Side-chain replacements in a minibinder against a bacterial C-deglycosylation enzyme beta subunit

The target is the beta subunit of a bacterial C-deglycosylation enzyme.

Target sequence: MPTKLMRLGFDDRILSNKHFQPIALNDNTVGFNLGVYLNYYRGVAISCIDKLELSVNGKSVPEHFICVVINEKKFTVAQLKDLYSEFWGIRNKIDLEVYNGGLPPGEHDIELTLELRNPYMRFAPRVYGMFDSSAHKTMTLAQEVKTL

Starting binder sequence: MSEKIKKYFEALEKFVESDSFAKFVKNATKEELQLVVVFYVFMKNGDPKALGLSEKEIEKVYEKIFEIIAKNSGYYEVLEALN

Predicted complex (target, then binder):
């Protein structure tokens, strides 16, 4: 049987409403932040992230425009595969910062593609643990501004 | 980090903290804004090695973003740092 992508269907808190917020630099809006929680009951190394893609209002955010904040450190998406020593705990948010000039107030369609290797799971012969931690929802931009 | 790159970063930081930054944000394209802000963030608070650039490549990025800054803000002081 081919490799199968498993999805846990119980964690509606993957995308943090509170941490979907404008980013300001020197009192100028330069982008937005999206807080992301792991929807699993065990932590994983960041290098387990196999795919990370973001779309806002139907438009893909180019990978090189995304700054990933993990444990107060900043990384590119391309760097994630090498982060064997950075751990994503079940209580920890990571942040995606996108410096696109900001989003207008109100609702936005947010689609996160997030697929992880799961070294803890083998469900059947030749069915390997990859899990889908993707989320797609309409989110309201919070009023609290994240200052760089 | 070389002394040249430290000089360039000081010029970039002075620009970001200046009133001219607001003019830049208003006038720059999304691509120009993204390039300048991402680069600033990684040079200030990130791991510069995360960009995968050599020191020579970093110098070329500074040259490019300083021209973008001057064009969109009139803040020509960054160009003086290239000398």
């Amino acid at each position: 049987m081919p490799t199968k992508l498993m999805r846990l269907g119980f964690d509606d808190r993957i995308l943090s409403n509170k941490h979907f917020q404008p980013i300001a630099l020197n009192d100028n809006t330069v982008g937005f932040n999206l807080g992301v929680y792991l929807n699993y009951y065990r932590g994983v190394a960041i290098s387990c992230i196999d795919k990370l893609e973001l779309s806002v209002n139907g438009k893909s955010v180019p990978e090189h425009f995304i700054c990933v904040v993990i444990n107060e450190k900043k990384f590119t998406v391309a760097q994630l595969k090498d982060l064997y020593s950075e751990f994503w705990g079940i209580r920890n948010k990571i942040d995606l910062e996108v410096y696109n000039g900001g989003l207008p107030p109100g609702e936005h369609d947010i689609e996160l593609t997030l697929e992880l290797r799961n070294p803890y799971m083998r469900f059947a012969p030749r069915v390997y643990g990859m899990f889908d931690s993707s989320a797609h929802k309409t989110m309201t931009l919070a009023q609290e501004v994240k200052t760089l | 980090m070389s002394e040249k790159i430290k000089k360039y970063f000081e010029a970039l930081e002075k620009f970001v903290e200046s009133d001219s930054f607001a003019k830049f944000v208003k006038n720059a394209t999304k691509e120009e804004l993204q390039l300048v802000v991402v680069f600033y963030v990684f040079m200030k608070n990130g791991d510069p090695k995360a960009l995968g650039l050599s020191e020579k490549e970093i110098e070329k990025v500074y040259e490019k973003i300083f021209e973008i800054i001057a064009k969109n803000s009139g803040y020509y002081e960054v160009l003086e740092a290239l000398n």

All structures and effects described here are computed, and none was measured in an experiment.

1. The first mutant changes binder Asp47 to Asn, at a loop position that only grazes target Gln79. The replacement is predicted to be neutral. Asn47 brushes target Lys74 instead, and binder Val41 loses contact with target Tyr99, but the charge at this peripheral position seems to matter little. The starting design remains the parent sequence, meaning the best design so far, on which each mutant is built and against which it is judged.

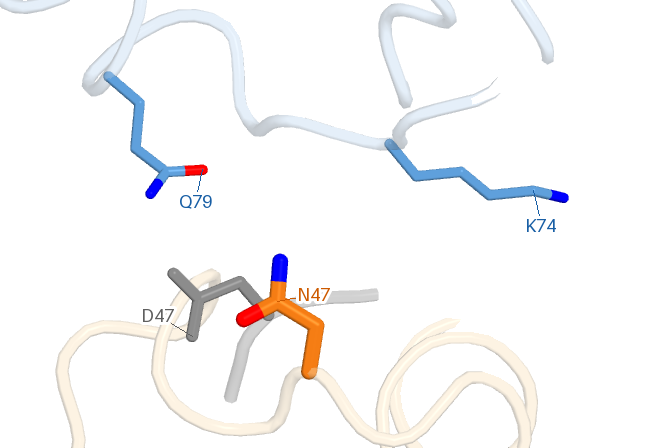
Binder Asp47 to Asn near target Lys74 and Gln79, with the old side chain gray, the new one orange and target residues blue. Here and below, any dashes link polar atoms that lie close in one sampled model; some don't hold up in repeat predictions, and the text doesn't count them.

2. Binder Ala22 to Asp is combined with Phe42 to Tyr. Ala22, in helix 2, lightly touches target Asn28, while Phe42, in helix 3, lies against target Cys67, Lys74, Phe75 and Thr76. Predicted binding is much weaker. Asp22 hydrogen-bonds to target Asn28, and Tyr42 bonds to the backbone of target Phe75 but leaves Cys67. The new bonds may not repay the cost of stripping water from polar groups, though the two replacements cannot be judged separately.

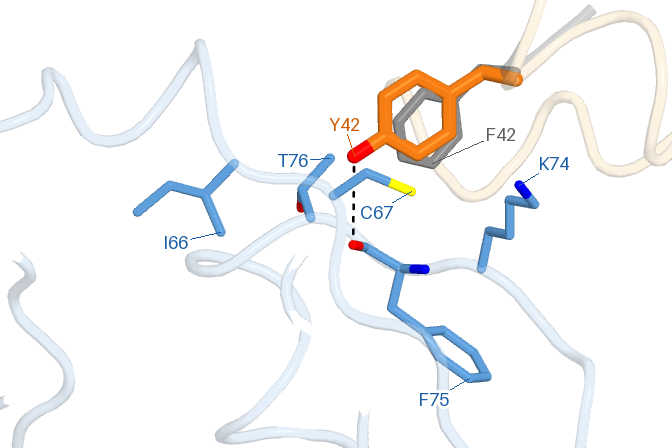
Binder Phe42 to Tyr with target Ile66, Cys67, Lys74, Phe75 and Thr76.

3. Neighbors in binder helix 3 change together, Val41 to Leu and Phe42 to Lys. Val41 rests on target Lys74 and Tyr99, beside the patch that Phe42 covers. Predicted affinity is about the same, and neither replacement is kept. Lys42 finds no lasting contact, but Leu41 reaches target Leu148, and binder Lys30, Glu31 and Val38 settle against target Phe65, His64 and Cys67, respectively. These gains may offset the missing ring.

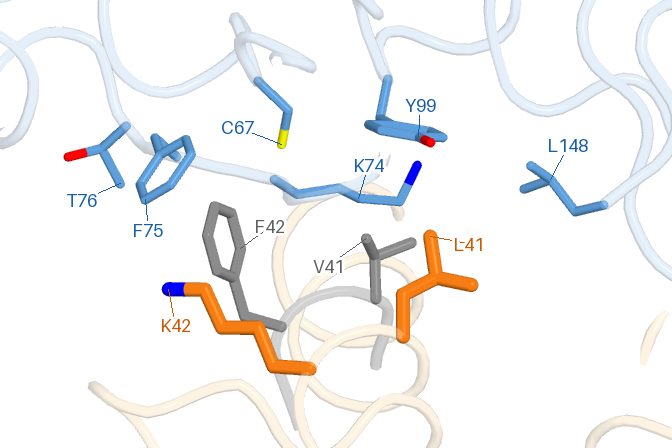
Binder Val41 to Leu and Phe42 to Lys with target Cys67, Lys74, Phe75, Thr76, Tyr99 and Leu148.

4. Binder Glu31 to Met alters a helix 3 residue that scarcely reaches target Phe65. The predicted effect is neutral, so Glu31 stays. Methionine does lie against the Phe65 ring, but a flexible hydrophobic contact here appears to add little.

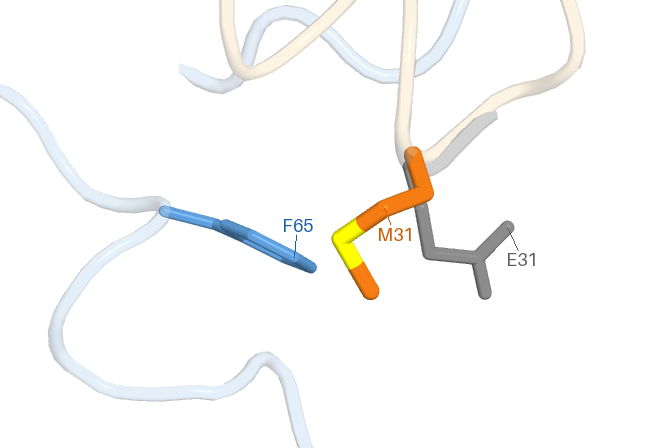
Binder Glu31 to Met beside target Phe65.

5. Binder Phe42 to Thr, made alone, removes the ring that covers target Cys67 and Lys74 through Thr76. Predicted affinity decreases. Threonine makes no consistent contact with the target, probably because it is too short to span this surface, and no new contacts arise elsewhere to compensate.

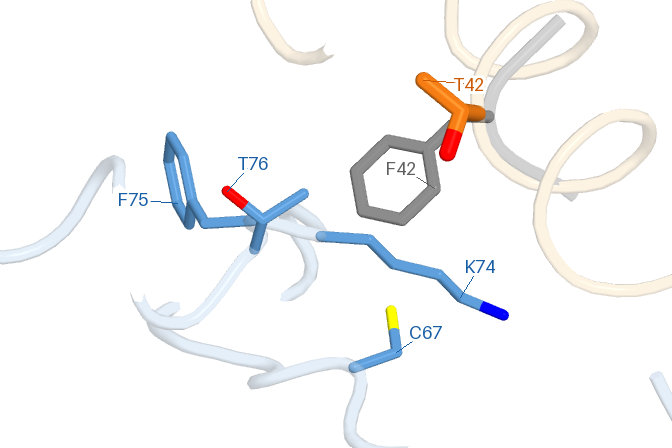
Binder Phe42 to Thr with target Cys67, Lys74, Phe75 and Thr76.

6. This mutant pairs binder Val25 to Ile with Gly46 to Lys. Val25, in helix 2, sits against target Asn28, and the loop residue Gly46 skims target Lys74. The pair is predicted to be deleterious. Ile25 keeps its contact, Lys46 holds none, and binder Ser18 loses its backbone hydrogen bond to target Asn26. Extra bulk might shift helix 2, or the loop might need glycine's flexibility.

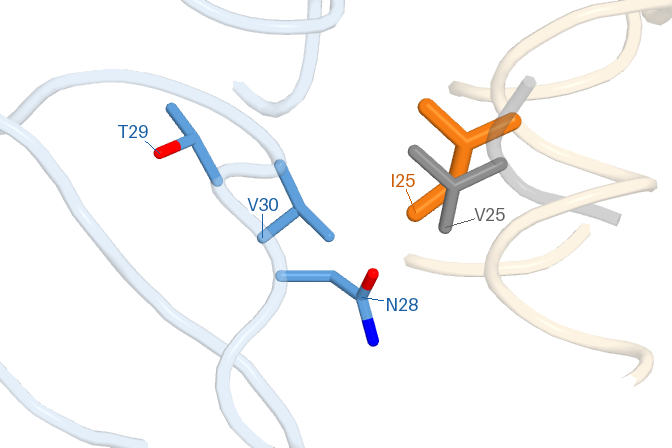
Binder Val25 to Ile with target Asn28, Thr29 and Val30.

7. Binder Tyr40 to Trp enlarges a helix 3 aromatic residue that leans on target Leu25. Predicted binding is essentially unchanged, and Tyr40 is retained. The indole touches target Leu148 as well as Leu25, which suggests that there is room for a larger ring but little reward for it.

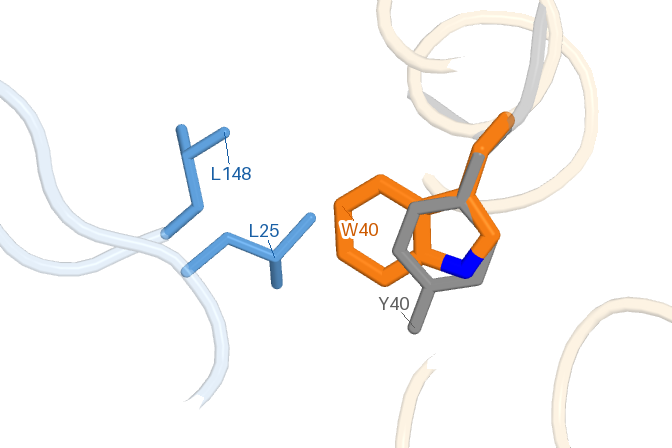
Binder Tyr40 to Trp with target Leu25 and Leu148.

8. Binder Glu31 to Ala accompanies Phe42 to Tyr. Glu31 is in marginal contact with target Phe65, and Phe42 occupies the patch around target Phe75. The predicted effect is negative. Ala31 falls short of the target, while Tyr42 again bonds to the Phe75 backbone, this time giving up target Lys74. Both mutants containing Tyr42 fare poorly, which casts suspicion on its hydroxyl, although neither isolates it.

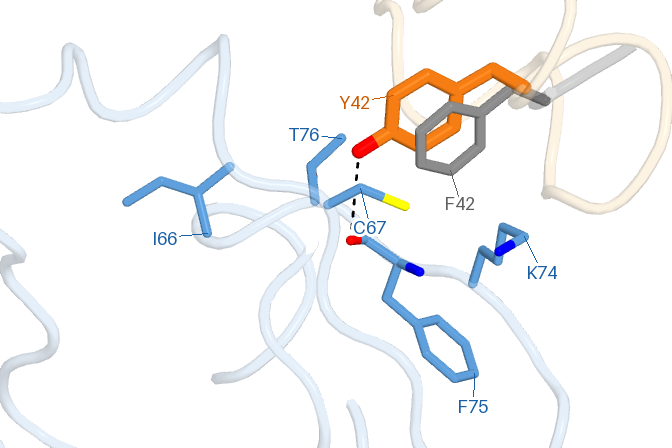
Binder Phe42 to Tyr among target Ile66, Cys67, Lys74, Phe75 and Thr76.

9. In binder helix 3, Leu33 to Ile is joined by Val38 to Ile. Leu33 lies at the fringe of target Val30, Asn100 and Gly101, and Val38 contacts target Tyr99. Predicted affinity increases, and this mutant becomes the parent sequence. Ile33 fits against target Gly101, and Ile38 spans target Phe65 and Tyr99. Binder Gln34 also gains contact with target Asn100 and a backbone-to-backbone hydrogen bond with Tyr99. Together the replacements probably seat the helix more snugly, but their individual shares are unknown.

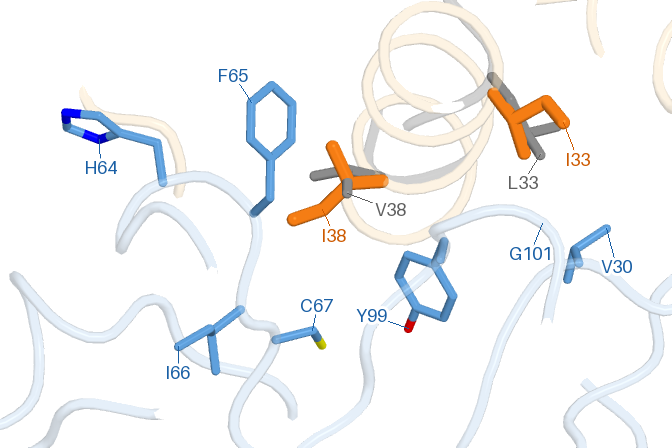
Binder Leu33 to Ile and Val38 to Ile with target residues including Val30, Phe65, Tyr99 and Gly101.

10. Binder Ile38 to Tyr and Tyr40 to Leu come next. Ile38 bridges target Phe65 and Tyr99, while Tyr40 covers target Leu25. The combination is predicted to be neutral and is not carried forward. Tyr38 extends to target His64 and Cys67, whereas Leu40 hardly reaches Leu25. Binder Gln34 trades target Asn100 for a hydrogen bond to the Phe65 backbone. Gains and losses may cancel.

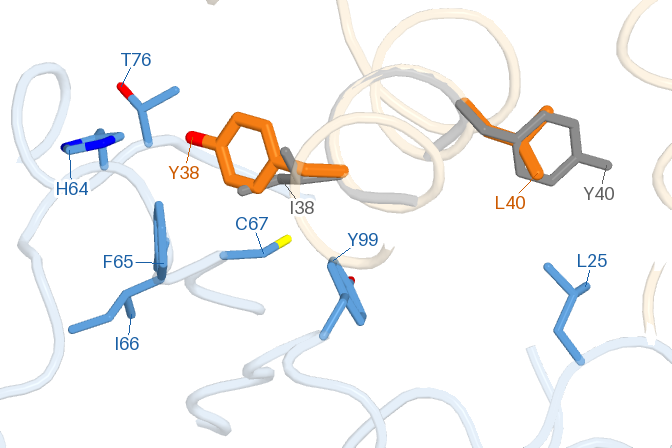
Binder Ile38 to Tyr and Tyr40 to Leu with target residues including Leu25, His64, Phe65, Cys67 and Tyr99.

11. Binder Val41 to Ala trims a side chain that meets target Lys74 and Tyr99. Predicted binding is weaker. Alanine keeps both partners, so the contacts alone do not explain the result, but a lone methyl group presumably buries less hydrophobic surface.

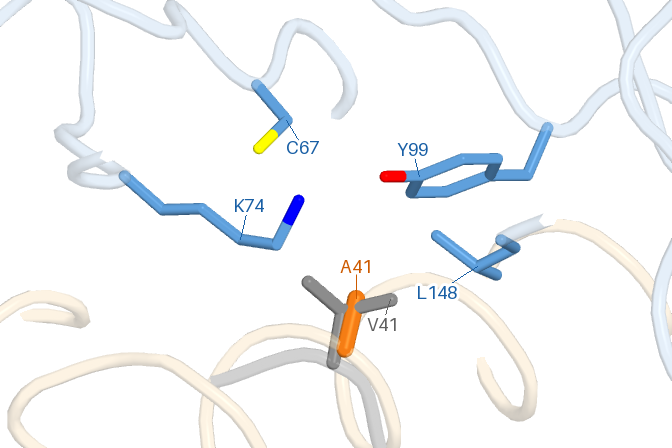
Binder Val41 to Ala with target Cys67, Lys74, Tyr99 and Leu148.

12. Binder Gln34 to Ala shortens a helix 3 residue that contacts target Phe65, Tyr99 and Asn100 and shares a backbone hydrogen bond with Tyr99. The replacement is predicted to be beneficial and enters the parent sequence. Ala34 keeps the Phe65 contact and the backbone bond. Binder Lys30 and Glu31 now meet target Phe65, which binder Ile38 leaves, and Glu31 hydrogen-bonds to target His64. A small, helix-favoring residue likely lets this end of the helix draw closer.

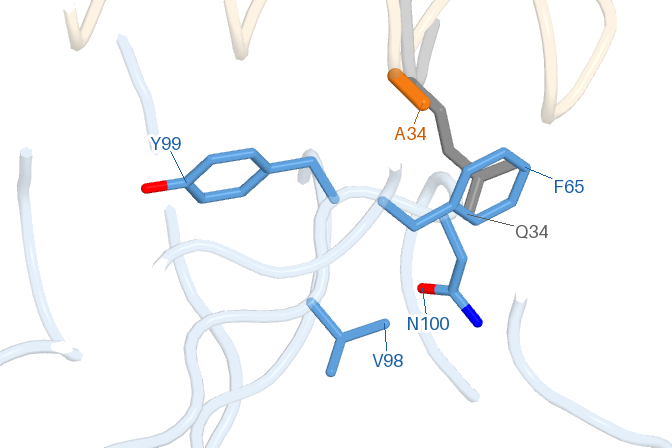
Binder Gln34 to Ala with target Phe65, Val98, Tyr99 and Asn100.

13. Binder Glu31 to Trp is made with Phe42 to Met. Glu31 now engages target His64 and Phe65, and Phe42 still covers target Cys67 and Lys74 through Thr76. Predicted affinity decreases sharply. Trp31 keeps Phe65 without the His64 bond, Met42 only skims the target, and binder Ala34 loses its backbone bond to target Tyr99. Loosening both ends of the helix 3 contact could explain the size of the drop.

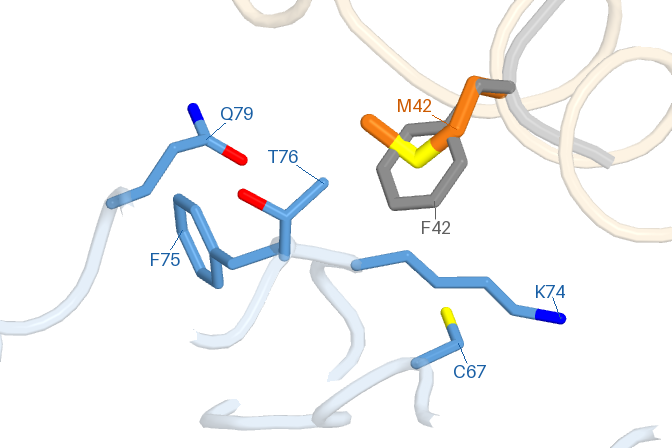
Binder Phe42 to Met with target Cys67, Lys74, Phe75, Thr76 and Gln79.

14. Binder Glu31 to Gln removes the charge from the residue that bonds to target His64 and rests on Phe65. The predicted effect is negative. Gln31 still bonds to His64 but lies against it instead of Phe65, and target Tyr99 loses its bond to binder Ala34 and its contact with binder Val41. A hydrogen bond alone seems insufficient, and the carboxylate may matter, particularly if the histidine carries some positive charge.

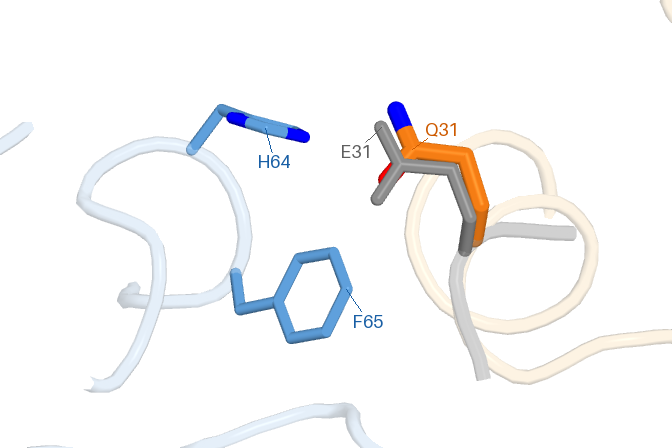
Binder Glu31 to Gln with target His64 and Phe65.

15. Binder Ala34 to Ser adds a hydroxyl to the residue that touches target Phe65 and bonds to the Tyr99 backbone. Predicted affinity hardly moves, and the parent sequence keeps alanine. Serine preserves the Phe65 contact but loses the backbone bond, suggesting that small size matters more here than that bond does.

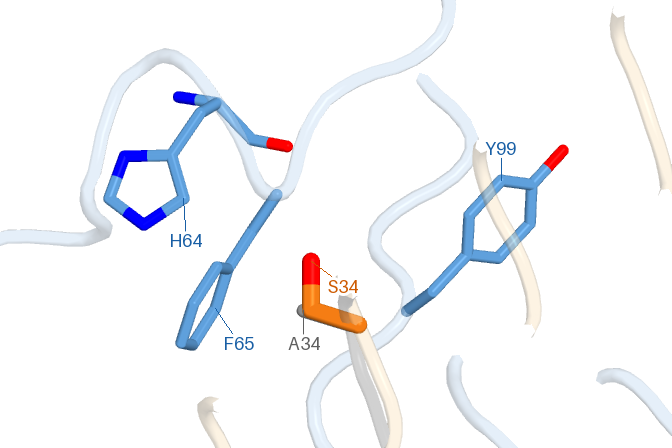
Binder Ala34 to Ser with target His64, Phe65 and Tyr99.

16. Binder Ala22 to Phe and Ala34 to Val both add bulk. Ala22 just reaches target Asn28, while Ala34 sits against target Phe65 and bonds to Tyr99. This mutant is predicted to be strongly deleterious. Phe22 remains marginal, Val34 adds target Asn100 to its contacts, and binder Lys30 parts from target Phe65. Branched valine may wedge the helix outward, but Phe22 could also be responsible, since the earlier mutant altering position 22 likewise fares very poorly.

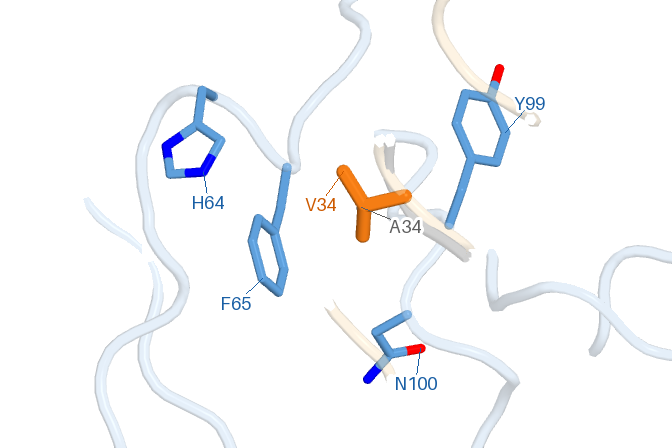
Binder Ala34 to Val with target His64, Phe65, Tyr99 and Asn100.

17. Binder Glu17 to Gln is coupled with Glu31 to Arg. Glu17, in helix 1, grazes target Asn26, and Glu31 holds target His64 and Phe65. Predicted binding is weaker than for the parent sequence. Gln17 stays peripheral, and Arg31 keeps Phe65 but forfeits the His64 bond. Binder Ala34 and Ile38 gain contact with target Tyr99 and Phe65, respectively, while binder Val41 leaves Tyr99. The result fits a preference for an acid at position 31, although Gln17 may contribute.

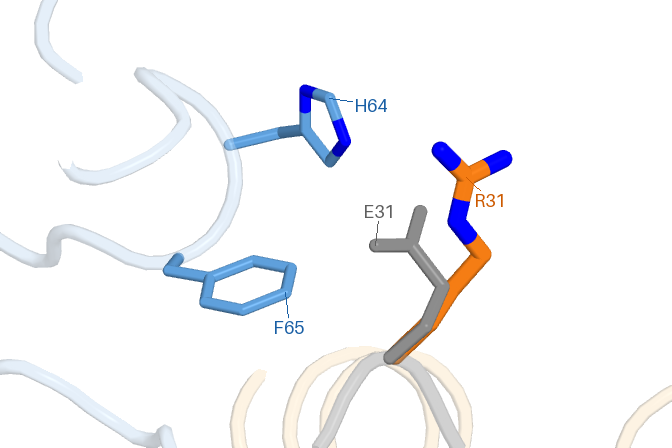
Binder Glu31 to Arg with target His64 and Phe65.

18. Binder Val25 to Asn puts an amide where valine rests against target Asn28. Predicted affinity decreases. Asn25 exchanges that contact for a hydrogen bond to the backbone of target Thr29, and the bond between binder Ala34 and target Tyr99 disappears. The new polar link apparently does not make up for valine's compact nonpolar fit.

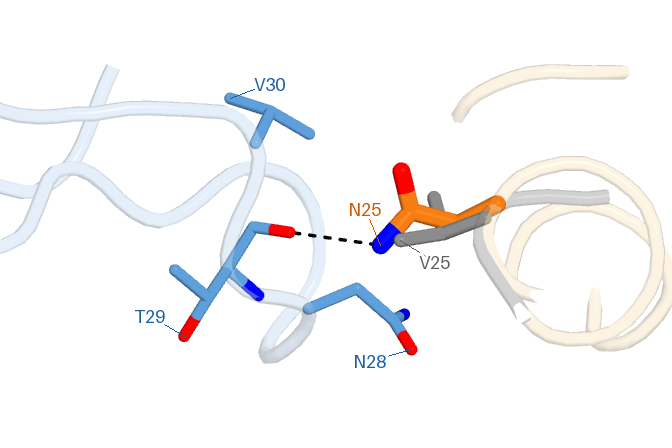
Binder Val25 to Asn with target Asn28, Thr29 and Val30.

The best design overall is mutant 12, which carries Leu33 to Ile, Gln34 to Ala and Val38 to Ile. Its predicted binding is much stronger than that of the starting design, and its interface is modelled with confidence.

Final binder sequence: MSEKIKKYFEALEKFVESDSFAKFVKNATKEEIALVVIFYVFMKNGDPKALGLSEKEIEKVYEKIFEIIAKNSGYYEVLEALN

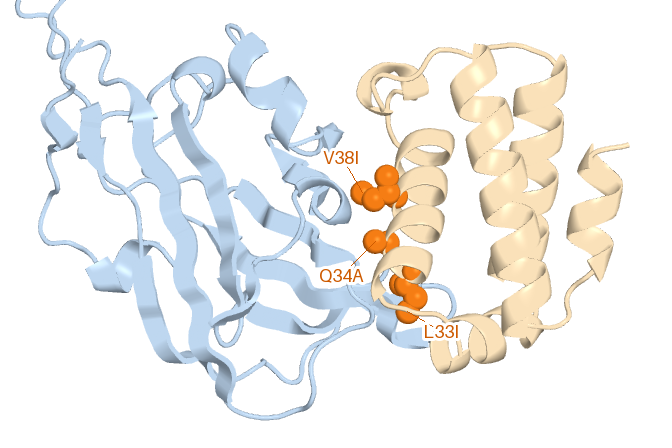
The final complex, with the target pale blue, the binder pale orange and the side chains that differ from the start as orange spheres.

The predictions favor a binder whose helix 3 lies close along target Phe65 and Tyr99. That calls for a small residue at binder position 34, alanine or serine, among medium-sized aliphatic side chains: Ile33 on target Gly101, and Val37, Ile38 and Val41 around target Tyr99. With Ala34 in place, glutamate is the preferred residue tried at binder position 31, facing target His64. Farther along, binder Phe42 suits the surface formed by target Cys67 and Lys74 through Thr76, and its loss is tolerated only in the mutant that also carries Leu41.

A second patch, from target Leu25 to Val30, receives binder Val16, Phe21, Val25 and Tyr40, with backbone hydrogen bonds from binder Val16 and Ser18 to target Asn26. Valine is favored at position 25, position 40 accepts tryptophan, and binder positions 16, 18, 21 and 37 are untested. The predictions argue against shrinking binder Val41, placing threonine at 42 or removing the acid at 31 once it meets target His64. Less certainly, because the evidence comes from paired replacements, they disfavor tyrosine or methionine at 42, valine at 34 and larger residues at 22. Across this surface, they favor keeping a close nonpolar fit over trading it for a new hydrogen bond.